# Designing a nanobody against a TumE family protein

The target is a toxin-antitoxin system TumE family protein from Thermodesulfobacteriales.

Target sequence: MFYKLVKQFESIIKEYKIKDYVKFGTAQKLIAEIKFIDDSVLYIKEYIFTDGRRKYAFHWQNKKGQMIIRWDNSPHHSYLKTFPHHKHLGGEIQESKEIYLPEIFNFIYKRISNLKNGAET

Starting nanobody, numbered sequentially along the chain: QVQLVESGGGLVQAGGSLRLSCAASRRLSDILAMAWFRQAPGKEREFVAKIFLVVGITTYGDSVKGRFTISRDNAEYLVYLQMDSLKPEDTAVYYCAARLPGSSSGDGYYFDYWGQGTQVTVSS

Predicted complex (target, then binder):
Amino acid sequence: MFYKLVKQFESIIKEYKIKDYVKFGTAQKLIAEIKFIDDSVLYIKEYIFTDGRRKYAFHWQNKKGQMIIRWDNSPHHSYLKTFPHHKHLGGEIQESKEIYLPEIFNFIYKRISNLKNGAET
Amino acid sequence: QVQLVESGGGLVQAGGSLRLSCAASRRLSDILAMAWFRQAPGKEREFVAKIFLVVGITTYGDSVKGRFTISRDNAEYLVYLQMDSLKPEDTAVYYCAARLPGSSSGDGYYFDYWGQGTQVTVSS
């Protein structure tokens, strides 16, 4: 699963490291790091529990270690319509629907591709 | 750009089953995600099911979970919605939608390409 996703987006991936992967029945744990061709890094934590609930944190930072955007579903922001799902952007906490790794990779792909090649109209 | 054509809609009795098909103008391996949405008269469009085509992850709306199954054909051009245990409340126009890699980055239920829709009517 994770390896198929890395292959799908291989054109922007410089290297990756799986720090922890456990699958036990329907339960899963994935902790990984991906370095992209612009030297930015995505830190991945994703837990899937036996009842199908997900806990996740996806943290994308630039080559200087500064956060670009983070998606997580920690239950600290109950005032949001998308609670517990949210994102951190520009020092702000914003609404975000539940998100999956393919969408994160696609977001990053678009950002990196636009910067590297310039937009053609 | 991708063109989407739905088929398989029709009239079915409550408790019955129906399978919708969505034909894509590109190979499924070239598509990030495909989804089914539905809209009944006087209601907002409702998410039904989504599949991430390379990795095979599927998600479902709460109202259809356990009754509907999204899948893909081995021929690499068709996505299906198998609808079981149909209820009158499932009556709607069903739309197929697609999102390409590198396309618009809206939130997880945003899709750039849409089919024309197919009517499903469930009679009591």

Every structure and binding outcome here is a prediction from a modelled interface, not a measurement.

## The CDR2 patch and neighbouring CDR3

Does changing the binder's phenylalanine 52 to methionine and glycine 108 to alanine weaken binding?

Prediction: Yes, weaker. Phe52 originally rests against the target's Tyr100, Pro102 and Glu103, while Gly108 grazes Glu103. The mutant has no reliable modelled placement, and neither substitution can be blamed alone.

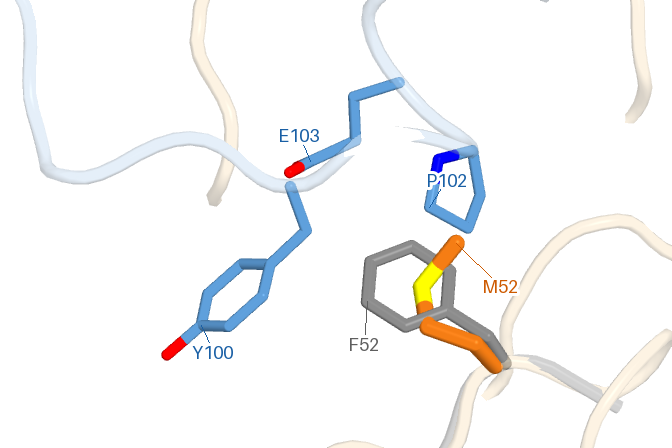
Phenylalanine 52 to methionine, overlaid on the earlier pose, with the old side chain gray, the new one orange, and target Tyr100, Pro102 and Glu103 blue. Here and below, any dashes link polar atoms that lie close in one sampled model; only those that persist from model to model count as bonds in the text.

Up, down or flat: where does binding go after valine 54 to alanine?

Prediction: Down. Val54 lies against target Gln8, which the shorter alanine may not reach, though the mutant's pose is too uncertain to confirm this.

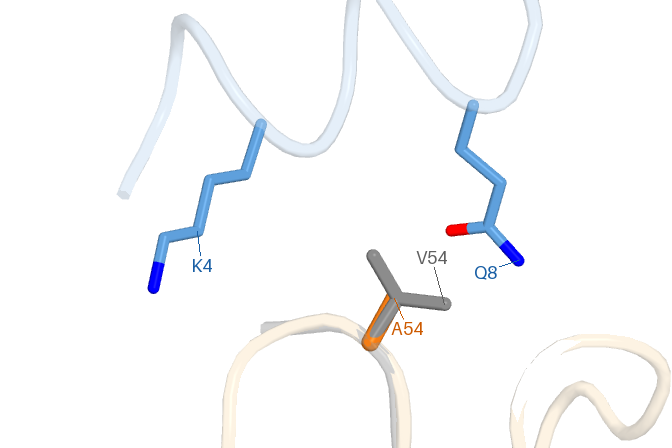
Valine 54 to alanine, overlaid on the earlier pose, with target Lys4 and Gln8.

Is tyrosine 109 to aspartate favourable for binding?

Prediction: Yes, favourable, and this mutant becomes the baseline. Both side chains touch target Lys97, whose positive charge may suit aspartate despite the nearby negative charge of target Glu103. The binder's Val55 also gains contact with target Lys4, and its Gly106 forms a backbone hydrogen bond to target Trp71.

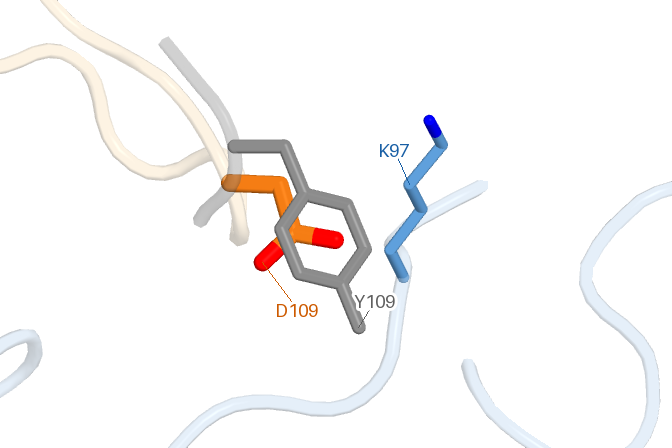
Tyrosine 109 to aspartate, beside target Lys97.

Is binding preserved after phenylalanine 52 to leucine?

Prediction: No, it is greatly reduced. Phenylalanine covers target Tyr100, Pro102 and Glu103, whereas the leucine mutant cannot be placed with confidence. Hydrophobicity alone seems insufficient to replace the flat ring.

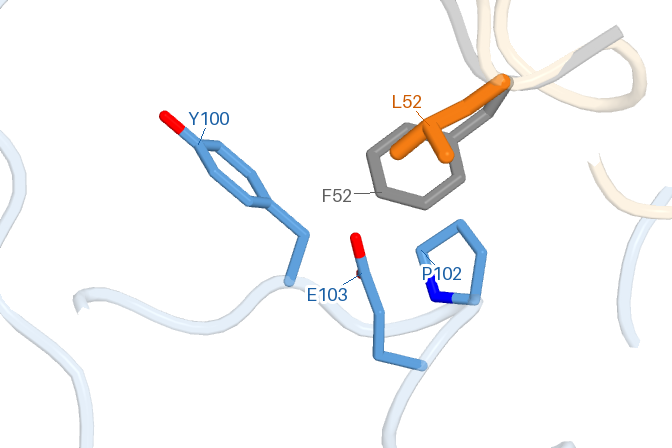
Phenylalanine 52 to leucine, with target Tyr100, Pro102 and Glu103.

## Around the target's helices and Lys87

Do leucine 32 to phenylalanine and proline 101 to glutamate together make a weaker binder?

Prediction: Yes, far weaker. In the baseline, Leu32 meets target Pro102 and Asn106, and Pro101 brushes Asn106. No dependable pose emerges for the mutant, so added bulk, added charge and lost loop rigidity all remain possible causes.

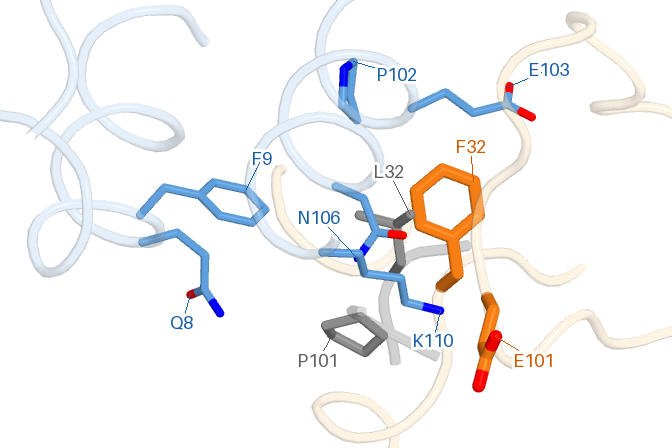
Leucine 32 to phenylalanine and proline 101 to glutamate, with target residues including Pro102 and Asn106.

Does binding rise, fall or stay level with isoleucine 57 to leucine?

Prediction: It rises, and Leu57 joins Asp109 in the baseline. Isoleucine contacts target Met1 and Pro102, while leucine settles against target Tyr100. The two are equal in size, so the gain plausibly comes from where the side chain branches.

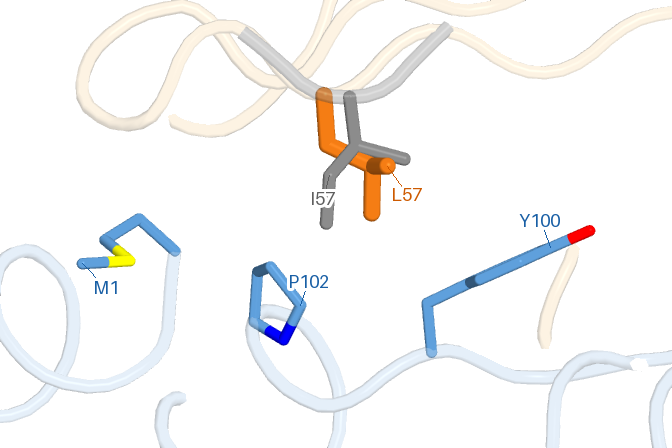
Isoleucine 57 to leucine, with target Met1, Tyr100 and Pro102.

Would aspartate 107 to serine be a favourable substitution?

Prediction: No, strongly unfavourable. Asp107 forms a salt bridge with target Lys87, while neutral serine finds no lasting partner. The binder also loses Val55's contact with target Lys4 and the backbone hydrogen bonds from Ser103 and Gly106 to target Asn106 and Trp71, suggesting that the bridge anchors CDR3.

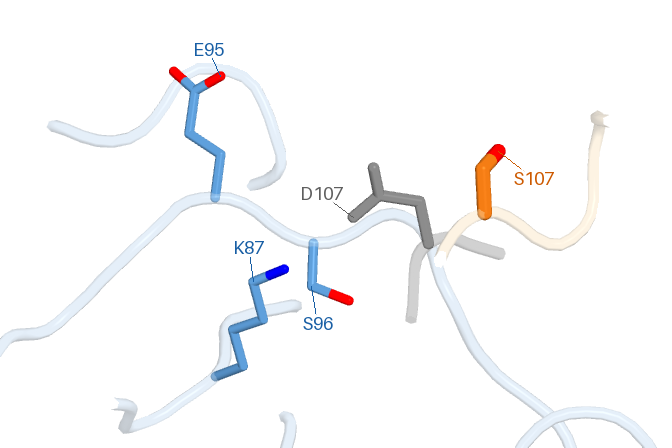
Aspartate 107 to serine, with target Lys87, Glu95 and Ser96.

Does binding hold up with valine 55 to aspartate plus glycine 108 to tyrosine?

Prediction: No, it drops sharply. Val55 leans on target Lys4 and Leu5, and Gly108 skims target Lys97, Glu98, Ile99 and Glu103. The mutant's placement is unresolved. Charge at a nonpolar contact, a ring in a tight space, or both could be responsible.

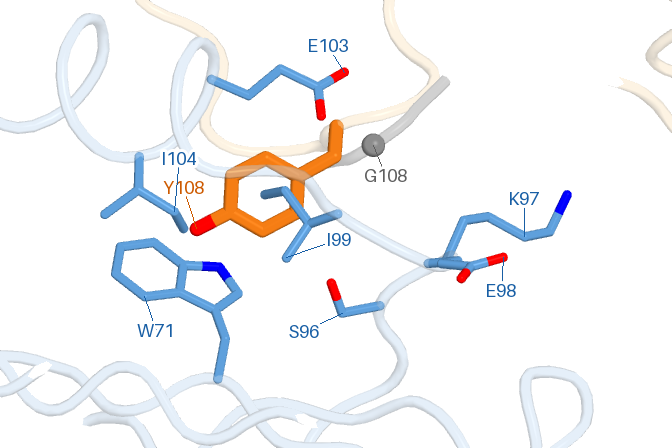
Glycine 108 to tyrosine, overlaid on the earlier pose, with target residues including Lys97, Glu98, Ile99 and Glu103.

## Facing the target's Glu103 and Asn106

Is the binder weaker with leucine 32 to phenylalanine alone?

Prediction: Yes, weaker. Leu32 touches target Asn106 in this baseline, and phenylalanine additionally reaches target Pro102 and Glu103. The contacts do not explain the decline: touching more need not mean fitting better.

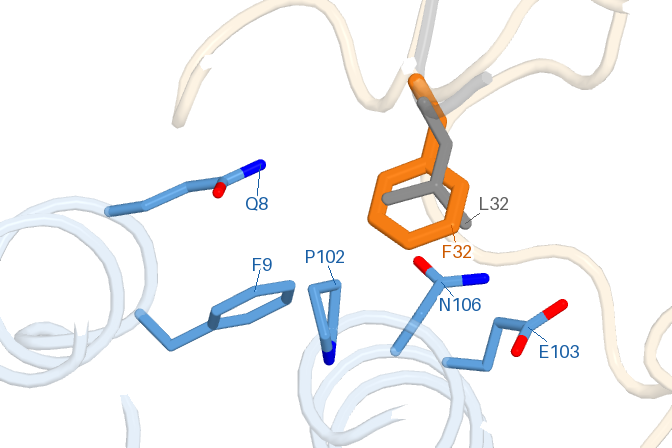
Leucine 32 to phenylalanine, with target residues including Pro102, Glu103 and Asn106.

Up, down or flat: what follows glycine 108 to asparagine?

Prediction: Far down. Of glycine's light contacts, asparagine retains those with target Ile99 and Glu103. The binder's Arg99 loses its salt bridge to Glu103, and its Ser103 and Gly106 lose their backbone hydrogen bonds. Glycine's small size or flexibility probably lets CDR3 seat closely.

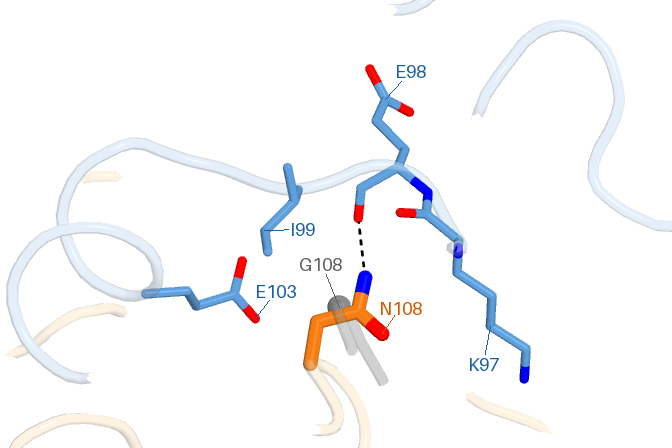
Glycine 108 to asparagine, with target Lys97, Glu98, Ile99 and Glu103.

Does leucine 32 to serine favour binding?

Prediction: No, it is highly unfavourable. Small, polar serine gives up leucine's packing against target Asn106 and makes no stable contact instead. Since phenylalanine also fares worse, this position appears to prefer a medium-sized hydrophobic side chain.

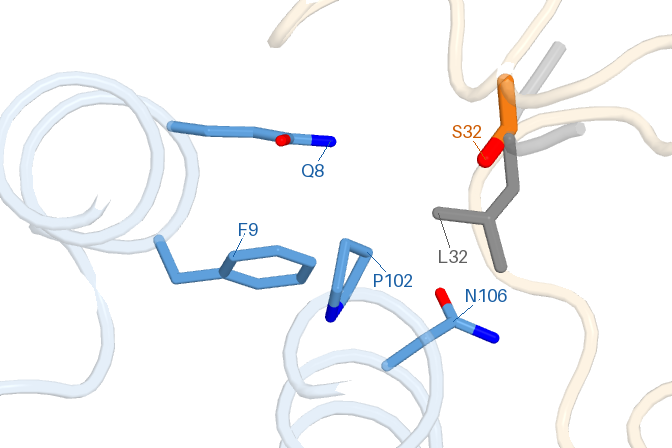
Leucine 32 to serine, with target Gln8, Phe9, Pro102 and Asn106.

Is binding retained with phenylalanine 52 to valine?

Prediction: Yes, essentially retained, though the baseline keeps Phe52. Of the ring's target partners, valine holds only Tyr100, and the binder shifts. Its Leu32 trades target Asn106 for Tyr100 and Glu103, its Val54 trades target Gln8 for Tyr100, and its Lys50 loses a salt bridge to target Glu103. The new contacts may offset the losses, a compensation not seen with leucine.

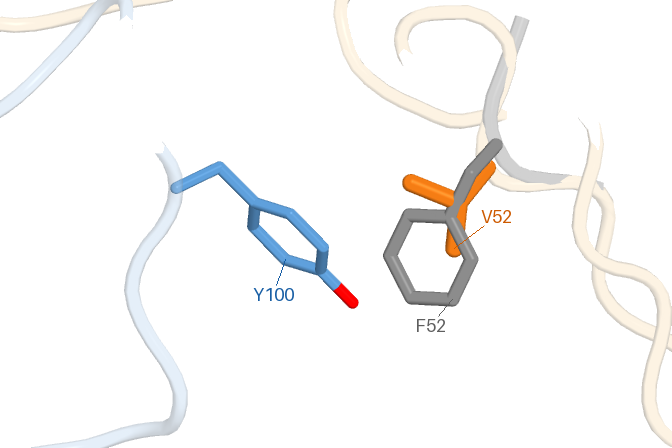
Phenylalanine 52 to valine, with the old binder overlaid on the new pose beside target Tyr100.

Does arginine 99 to glutamate weaken the binder?

Prediction: Yes, greatly. Arg99 pairs with negatively charged target Glu103, whereas glutamate would be expected to repel it and only grazes target Asn106. The binder's Ser103 and Gly106 hydrogen bonds disappear, as does Val55's contact with target Lys4.

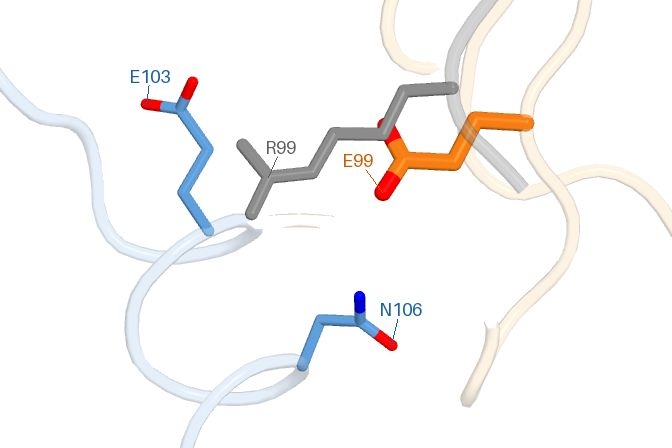
Arginine 99 to glutamate, with target Glu103 and Asn106.

## Near the target's Lys110 and Met1

Is binding up, down or flat after leucine 53 to proline with glycine 102 to glutamate?

Prediction: Up, and both substitutions enter the baseline. Position 53 has no persistent target contact before or after. Gly102's backbone hydrogen bond to target Asn106 gives way to a faint contact between Glu102 and target Lys110. Meanwhile, the binder's Pro101 gains a backbone hydrogen bond to Asn106, and its Leu32 and Arg99 gain packing against target Pro102 and Glu103, respectively. The loops may be seating better, but neither substitution can take sole credit.

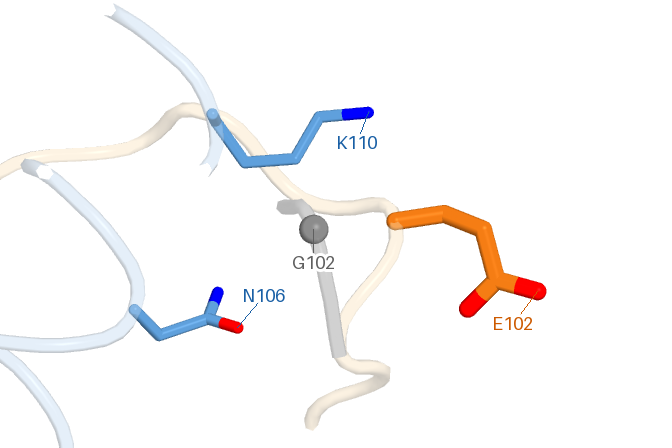
Glycine 102 to glutamate, with target Asn106 and Lys110.

Is it favourable to combine leucine 57 to tyrosine with serine 103 to glycine?

Prediction: No, very unfavourable. Leu57 now spans target Met1, Tyr100 and Pro102, and tyrosine loses Pro102. The backbone hydrogen bond from binder position 103 moves from target Asn106 to Lys110. Arg99's packing against target Glu103 and Gly106's bond to target Trp71 also vanish. Either substitution could drive the loss.

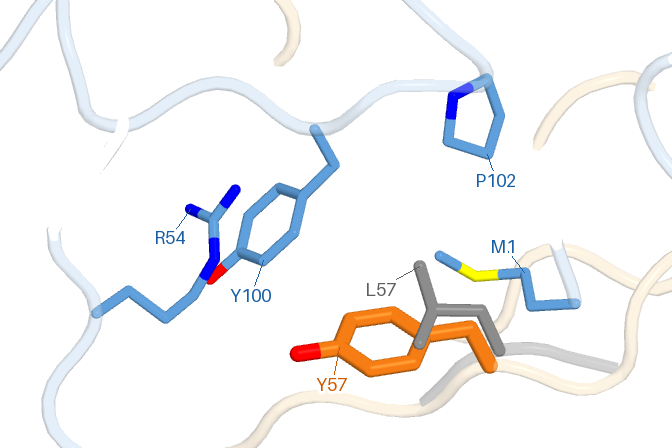
Leucine 57 to tyrosine, with target Met1, Arg54, Tyr100 and Pro102.

Is binding preserved with leucine 57 to tryptophan?

Prediction: Yes, essentially preserved, and the baseline keeps leucine. Tryptophan holds target Met1 and Pro102 and exchanges Tyr100 for Leu5, while the binder's Val55 loses target Met1. The site seems to accept a large ring without benefiting from it.

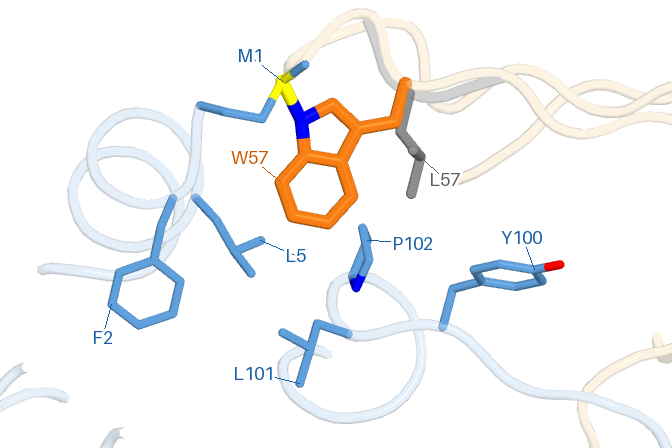
Leucine 57 to tryptophan, with target residues including Met1, Leu5, Tyr100 and Pro102.

## The whole interface

The best design is predicted to bind far better than the start, with a confidently modelled interface. It carries leucine 53 to proline, isoleucine 57 to leucine, glycine 102 to glutamate and tyrosine 109 to aspartate.

Final sequence: QVQLVESGGGLVQAGGSLRLSCAASRRLSDILAMAWFRQAPGKEREFVAKIFPVVGLTTYGDSVKGRFTISRDNAEYLVYLQMDSLKPEDTAVYYCAARLPESSSGDGDYFDYWGQGTQVTVSS

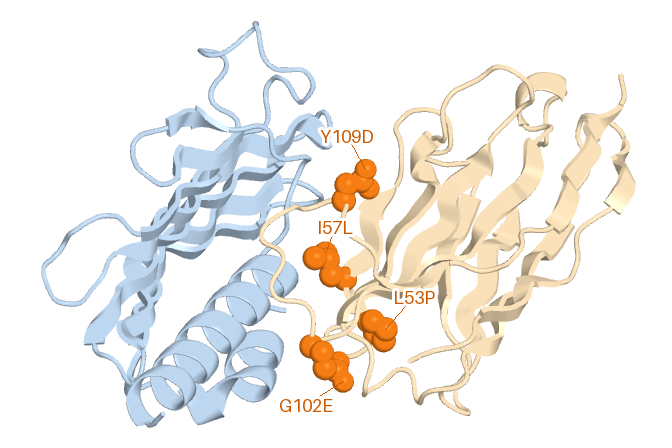
The final complex, with the target pale blue, the binder pale orange and side chains that differ from the start as orange spheres.

The predictions favour a hydrophobic CDR2 face: Phe52 and Leu57 over target Tyr100 and Pro102, with Val54 and Val55 against the target's N-terminal helix. In CDR1, they favour medium-sized, nonpolar Leu32 beside target Asn106.

Around this patch, they favour complementary charges, with binder Lys50 and Arg99 at target Glu103, Asp107 at target Lys87, and Asp109 near target Lys97. CDR3 does best with Gly108 and with its backbone hydrogen bonds to target Asn106 and Trp71 intact. The binder's Pro53 and Glu102 are supported only as a pair.

In the binder, the predictions argue against reversing the charge at 99, neutralizing 107, enlarging 108, trimming 54, placing leucine at 52, or making 32 either aromatic or small and polar.